# Reading an antibody's interface with HPr

A histidine that carries a phosphoryl group in the bacterial phosphotransferase system is the landmark of this site on the target, the phosphocarrier protein HPr. Beside it runs a helix bearing an arginine and two lysines, and nearby lies a hydrophobic patch of leucine and methionine.

Target sequence: MKQFTYTITDPVGIHARPAGVLAKQAKALDSTVTIAKADGKSAAATKLMALMGLGIKQGDTVTVTVEGGNEETNAAAMEKFFKDNL

Starting antibody Fv: VH: EVQLVESGGGLVQPGGSLRLSCAASGFTFSLFEMNWVRQAPGKGLEWVGEILIKINSYTTHYAESVKGRFTISRDDSKNSLYLQMNSLKTEDTAVYYCARENVYDIGGKVILGGLDPWGQGTTVTVSS VL: DIVMTQTPLSLSVTPGQPASISCKSSQSLLFSENEAYLNWVLQKPGQSPQRLIYEMSKRGSGVPDRFSGSGSGTDFTLKISRVEAEDVGVYYCMQSKKLITFGQGTKLEIK

Structure prediction before any mutation:
């Protein structure tokens, strides 16, 4: 299991476009990627509607958990994705 | 057939108000973010704003040129999108289009499909 | 705001000849190796805009395969391999990485 935190900088937060891209990116990995808010609510990154339902906005800090498969490589890829797109 | 049909355009004086409607059919309206885009006579396309879905508390975002004067709303029970335009200026003269943010393809696969479909547009003329 | 700059703004093409339109963004639009927040929109004379290309290179439903899109992080190209009379109109690039913005448009005419 690999884990990192990220504070969202996108002014709109996680809505359909970034959620859709995140879901596509996560689906290509051989790891399970889970996004969690500070309040403990979480969703699999591959589930577009569940992910949007977390209500993640600019300034929110999320915990990203990557488990199984090539965890080290996949966690690094996910962290880069967040920095470049969120 | 997926369709968007705008209505409510017309002639209005500067400082006036107008409310546009967009009727959606052929898809589950409540699952899609919606946009307004306008085109001044002889000019290019200009994004006006968006409204998100219920999961996102119907949050709206606007182009700087209309912020504070225009309000986007939706009624998912009526499959309808609205644009309330206040304090209209001559620069607001345009054809106004509604457009769907297309996140799903025909098979339900997640895509970044852009704006598809677009409505046929409704014309707003702001002049003395 | 992400600024989208199109060149040329006007293009006159003999039928059957290729055409190429460039679009440059002020920020990278890539989200994977071959996918970007970049769309192409066509507005034919007297019609509303219609989607042409999405995700940088994927054709919308019903779009002929003579249309193709490609690009890098900030430089994007729409190509028409053989222009036909029905291709007349104004072509816009559009980004959706942030709040949506359009290029200025490229008017394609037949000569």

Every structure and every effect on binding described here is computed, and none is measured. Residues are numbered sequentially along each chain, without an antibody numbering scheme. Each step is compared with the template, the best design up to that point.

## Step 1

Once heavy-chain Leu112 to Tyr and light-chain Lys97 to Ile are in the sequence, predicted affinity is far lower. In the template, Leu112 lies against HPr Arg17, Gly20 and Val21, and Lys97 hydrogen-bonds to the backbone of HPr Asp84. The variant cannot be placed reliably, so its contacts are unknown. Tyrosine may be too bulky for a spot so close to the helix, but either change could be responsible. Neither is kept.

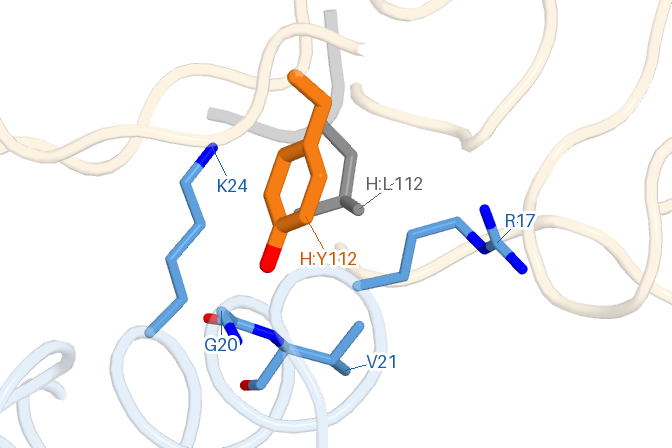
Heavy-chain Leu112 to Tyr, with the old side chain in gray, the new one in orange, and HPr Arg17, Gly20, Val21 and Lys24 in blue. The close-ups each come from a single predicted structure, whose polar contacts are dashed; the text goes by what most predictions agree on, which may be fewer bonds.

## Step 2

Following heavy-chain Tyr104 to Glu, modelled binding is greatly enhanced. The tyrosine rests on HPr Leu48, which the glutamate only grazes. The gains lie elsewhere in the same loop, CDR-H3: Val103 meets HPr Arg17, while Asp105 forms a salt bridge and the Gly108 backbone a hydrogen bond with HPr Lys27. Removing the ring may let the loop settle differently, and a negative charge plausibly suits this lysine-rich surface. This variant becomes the template.

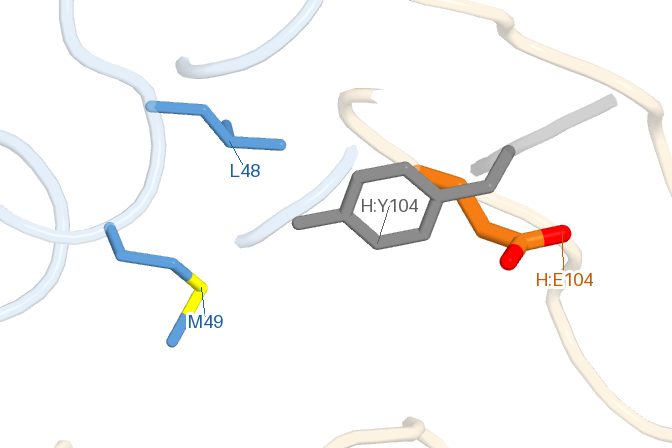
Heavy-chain Tyr104 to Glu, with HPr Leu48 and Met49.

## Step 3

Heavy-chain Ile55 to Val and Asp105 to Glu, with light-chain Tyr37 to Phe, give what is predicted to be a better binder. Val55 keeps contact with HPr Gly53 but loses Met52. Glu105 holds HPr Lys27 and Leu48 as the aspartate does, with a longer reach. Phe37 gives up a hydrogen bond to HPr Asn85 and now touches Arg17 as well as Val21.

Heavy-chain Val103 also reaches HPr Leu48, although some contacts elsewhere slip away. No single change can take the credit, and all three are carried forward.

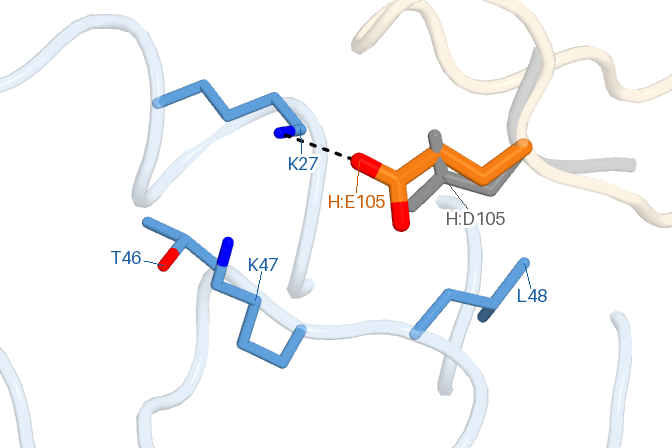
Heavy-chain Asp105 to Glu, with HPr Lys27, Thr46, Lys47 and Leu48.

## Step 4

The modelled interaction between HPr and the variant with heavy-chain Ile53 to Leu, Ser57 to Tyr and Glu104 to Met suffers. None of these positions makes a firm contact before or after. The cost may be indirect, since heavy-chain Glu105 leaves HPr Leu48 and light-chain Phe37 leaves HPr Arg17. The template stands.

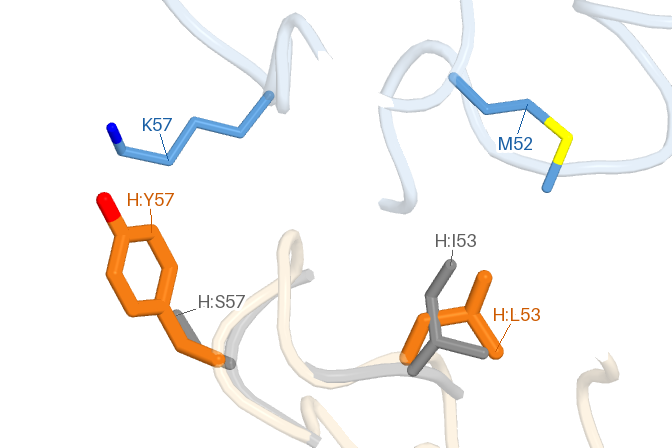
Heavy-chain Ile53 to Leu and Ser57 to Tyr, with HPr Met52 and Lys57.

## Step 5

With heavy-chain Val103 to Ile, Glu105 to Asp and Leu112 to Ile in place, expected affinity is about the same. Positions 103 and 105 lose touch with HPr Leu48, but the salt bridge to Lys27 survives, and Ile112 covers HPr Gly20, Val21 and Lys24 just as leucine does. Each change preserves the side chain's character, which probably explains the tolerance. None is adopted.

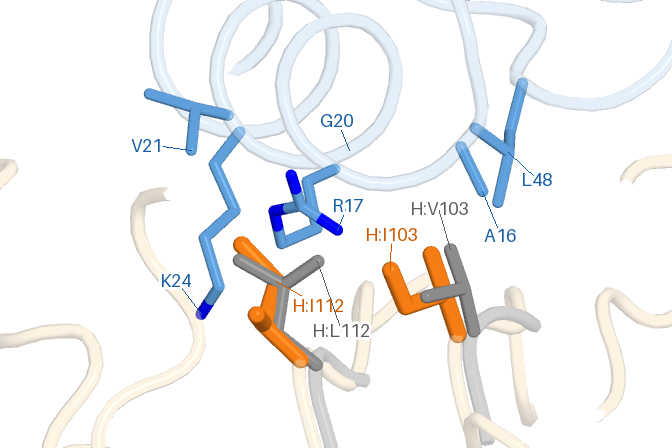
Heavy-chain Leu112 to Ile and Val103 to Ile, with HPr Ala16, Arg17, Gly20, Val21, Lys24 and Leu48.

## Step 6

After heavy-chain Glu33 to Leu and Glu50 to Leu, predicted binding is sharply reduced. Glu33 hydrogen-bonds to HPr His15 and the backbone of Ala16. Leucine can lean on both, but its side chain cannot form such bonds. Position 50 only brushes HPr Arg17 in either form, so position 33 is the likelier cause, though it is not tested alone. Heavy-chain Leu52 also loses HPr His15, and both changes are dropped.

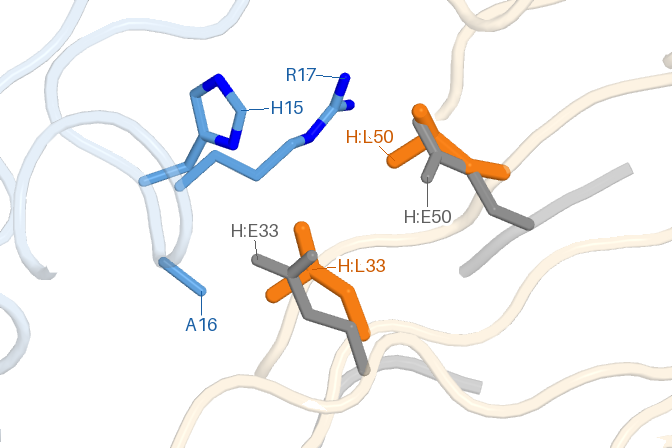
Heavy-chain Glu33 to Leu and Glu50 to Leu, with HPr His15, Ala16 and Arg17.

## Step 7

Heavy-chain Val103 to Trp and Glu105 to Leu, with light-chain Glu35 to Tyr, make a much worse binder in the prediction. Trp103 abandons HPr Ala16 and Arg17 and lies on the patch of Leu48, Met49 and Met52. Leu105 still touches HPr Leu48 and Tyr35 rests against HPr Lys24, but their predecessors' salt bridges to Lys27 and Lys24 are gone. The added hydrophobic contact apparently does not cover the losses, and the template is retained.

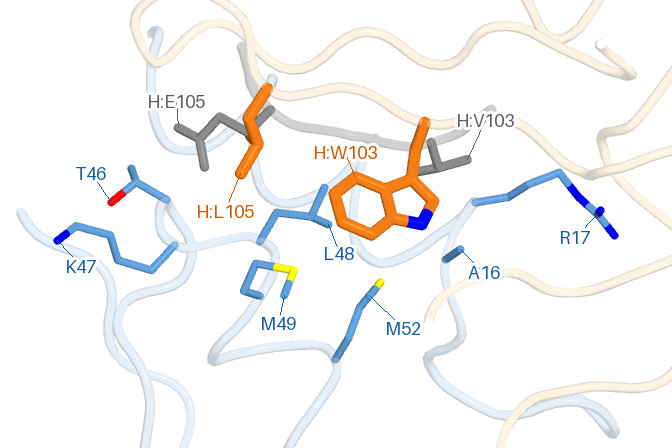
Heavy-chain Val103 to Trp and Glu105 to Leu, with HPr residues including Ala16, Arg17, Leu48, Met49 and Met52.

## Step 8

For the variant with heavy-chain Ser57 to Asp and Glu105 to Tyr plus light-chain Glu55 to Ala, the computed interaction suffers badly. Asp57 gains a salt bridge to HPr Lys57, but Tyr105 loses the one to HPr Lys27 and Ala55 the one to HPr Lys24. This suggests that pairing with the helix lysines is worth more than pairing with the loop lysine. The variant is set aside.

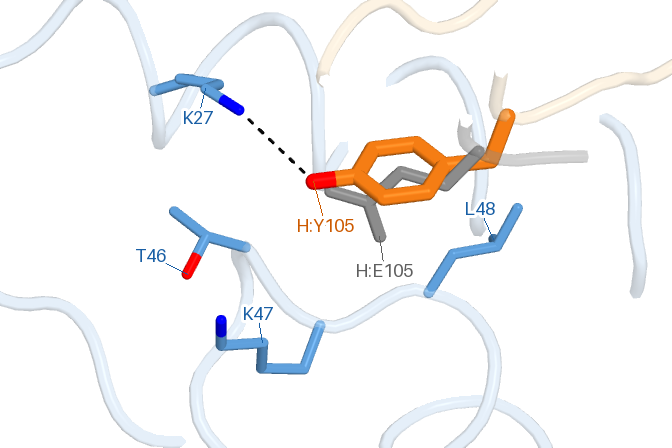
Heavy-chain Glu105 to Tyr, with HPr Lys27, Thr46, Lys47 and Leu48.

## Step 9

Once heavy-chain Glu50 to Tyr and light-chain Ser32 to Tyr are introduced, predicted affinity is essentially unchanged. Position 50 trades a faint contact with HPr Arg17 for an equally faint one with Val12. Tyr32 settles against HPr Gln25, but its neighbour Phe31 loses a backbone hydrogen bond to that same residue. Gains and losses may cancel, and the template stays.

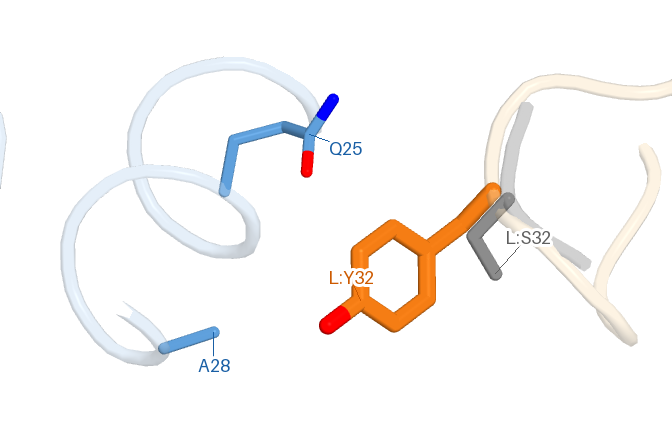
Light-chain Ser32 to Tyr, with HPr Gln25 and Ala28.

## Step 10

Following heavy-chain Leu31 to Asn, modelled binding is about the same. Both side chains lie against HPr Met49, so this CDR-H1 contact does not appear to need a hydrophobic residue. The template keeps its leucine.

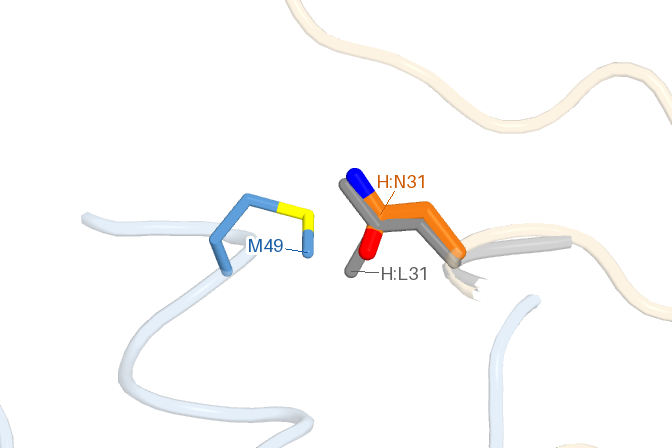
Heavy-chain Leu31 to Asn, with HPr Met49.

## Step 11

Heavy-chain Leu52 to Gln and Ile53 to Thr yield what is expected to be a worse binder. Gln52 still sits on HPr Val12 and His15, while Thr53 loses a marginal contact with HPr Met52. Hydrogen bonds appear elsewhere, and light-chain Phe37 comes away from HPr Arg17. The contacts do not clearly explain the result, though polar groups may be poorer partners for valine and methionine. Neither change is kept.

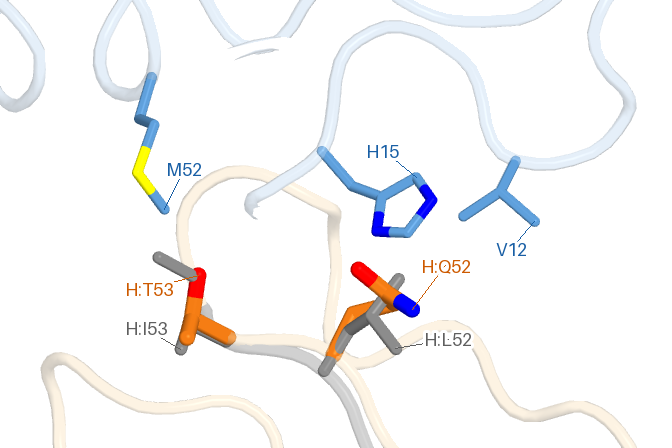
Heavy-chain Leu52 to Gln and Ile53 to Thr, with HPr Val12, His15 and Met52.

## Step 12

The predicted interaction between HPr and the variant with heavy-chain Glu101 to Leu and Leu112 to Ile benefits. Leu101 gives up a salt bridge to HPr Arg17 but stays packed against it, and Ile112 keeps the leucine's partners. In CDR-H2, Ile53 now meets HPr Met52, and Asn56 touches HPr Val12 and hydrogen-bonds to the backbone of Ile14. Among the losses is the hydrogen bond from heavy-chain Glu33 to HPr His15.

Burying a carboxylate means stripping away its water, a cost that a salt bridge does not always repay, and leucine may avoid that cost here. Ile112 also appears in the neutral step 5, which hints at Leu101 as the cause without isolating it. Both changes enter the template.

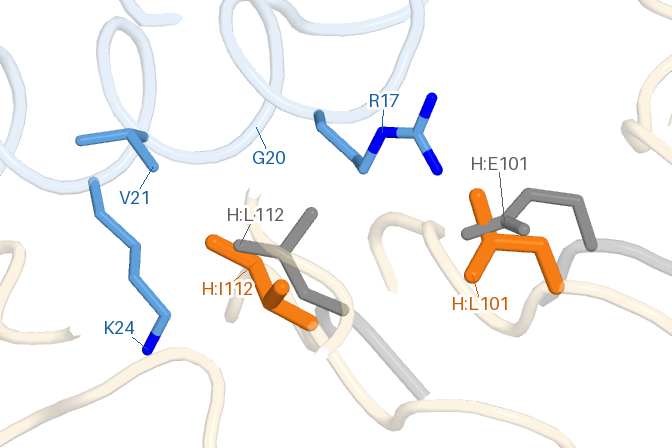
Heavy-chain Leu112 to Ile and Glu101 to Leu, with HPr Arg17, Gly20, Val21 and Lys24.

## Step 13

With heavy-chain Val110 to Glu in the sequence, computed affinity is lower. The valine nestles among HPr Gly20, Ala23, Lys24 and Lys27. Glutamate adds a salt bridge to Lys27 but loses Gly20, and heavy-chain Asn56 and Glu105 lose their hydrogen bonds to the target's backbone. Since HPr Lys27 already has an acidic partner, a compact nonpolar fit probably matters more here. Valine stays.

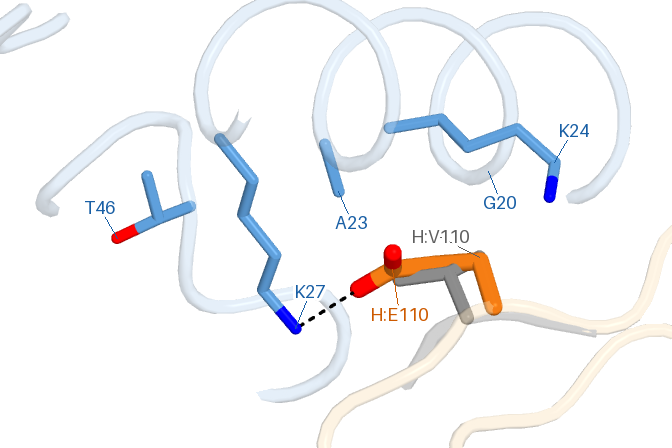
Heavy-chain Val110 to Glu, with HPr Gly20, Ala23, Lys24, Lys27 and Thr46.

## Step 14

After light-chain Glu35 to Leu, predicted binding is much as before. A salt bridge to HPr Lys24 gives way to packing against the same lysine. Light-chain Glu55 also pairs with that lysine, which may make the acid at position 35 dispensable. The change is not carried forward.

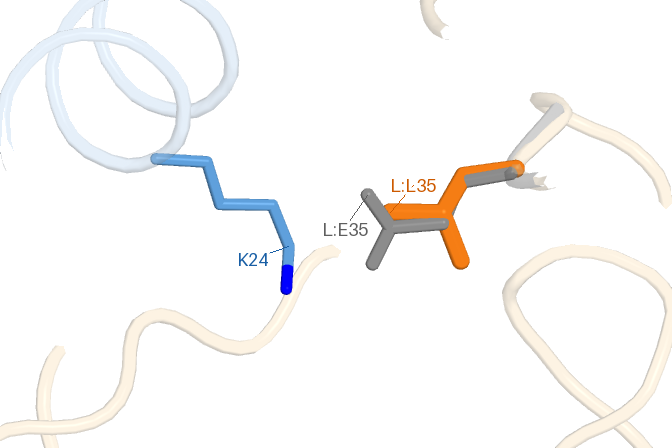
Light-chain Glu35 to Leu, with HPr Lys24.

## Step 15

Heavy-chain Leu31 to Glu and Glu105 to Ile are predicted to make a worse binder. Glu31 keeps the contact with HPr Met49. Ile105 touches HPr Lys27 and Leu48, but loses the salt bridge to the first and the hydrogen bond to the backbone of the second. Position 31 tolerates asparagine in step 10, so suspicion falls on position 105, although a charge at 31 could also contribute. The template is unchanged.

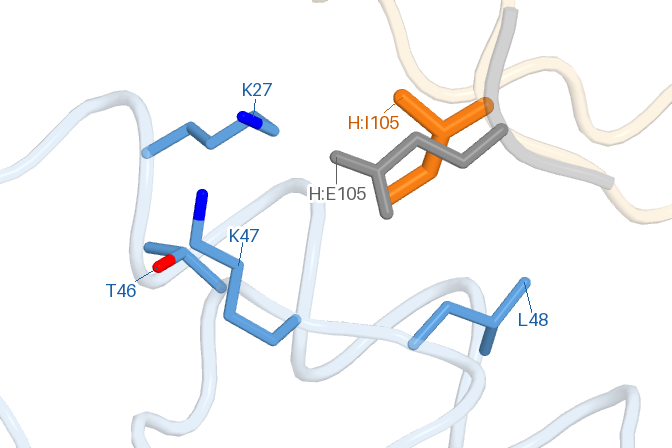
Heavy-chain Glu105 to Ile, with HPr Lys27, Thr46, Lys47 and Leu48.

## The resulting design

The best design overall is the template from step 12, predicted to bind far better than the start, with a confidently modelled interface. It carries heavy-chain Ile55 to Val, Glu101 to Leu, Tyr104 to Glu, Asp105 to Glu and Leu112 to Ile, along with light-chain Tyr37 to Phe.

Final sequence: VH: EVQLVESGGGLVQPGGSLRLSCAASGFTFSLFEMNWVRQAPGKGLEWVGEILIKVNSYTTHYAESVKGRFTISRDDSKNSLYLQMNSLKTEDTAVYYCARLNVEEIGGKVIIGGLDPWGQGTTVTVSS VL: DIVMTQTPLSLSVTPGQPASISCKSSQSLLFSENEAFLNWVLQKPGQSPQRLIYEMSKRGSGVPDRFSGSGSGTDFTLKISRVEAEDVGVYYCMQSKKLITFGQGTKLEIK

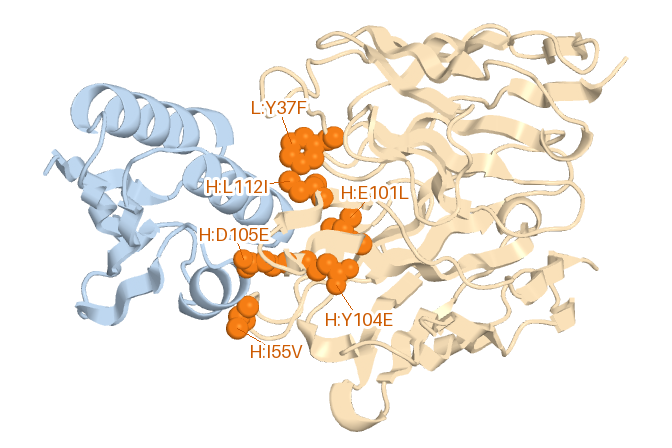
The whole final complex, with HPr in pale blue, the antibody in pale orange, and side chains that differ from the start as orange spheres.

## What HPr wants from a binder

The predictions favor modest aliphatic side chains against the HPr helix from Ala16 to Lys27: leucine at heavy-chain 101, valine or isoleucine at 103, valine at 110, and isoleucine or leucine at 112. Light-chain Phe31 and Phe37 add cover over HPr Val21.

Around that core, they favor well-placed acids. Heavy-chain 105 pairs with HPr Lys27, and every variant without an acid there fares worse, though always alongside other changes. Light-chain Glu55 pairs with HPr Lys24, and heavy-chain Glu33 hydrogen-bonds to the backbone of HPr Ala16. The clearest single gain is glutamate in place of tyrosine at heavy-chain 104, even though it hardly contacts the target.

The predictions argue against a charge at heavy-chain 110 and, less directly, against large aromatics at heavy-chain 103 and 112, polar replacements for heavy-chain 52 and 53 together, and removal of those acids. Heavy-chain 31 and light-chain 35 appear more forgiving. A new salt bridge is no guarantee of better predicted binding, so weigh each against the packing and hydrogen bonds it displaces.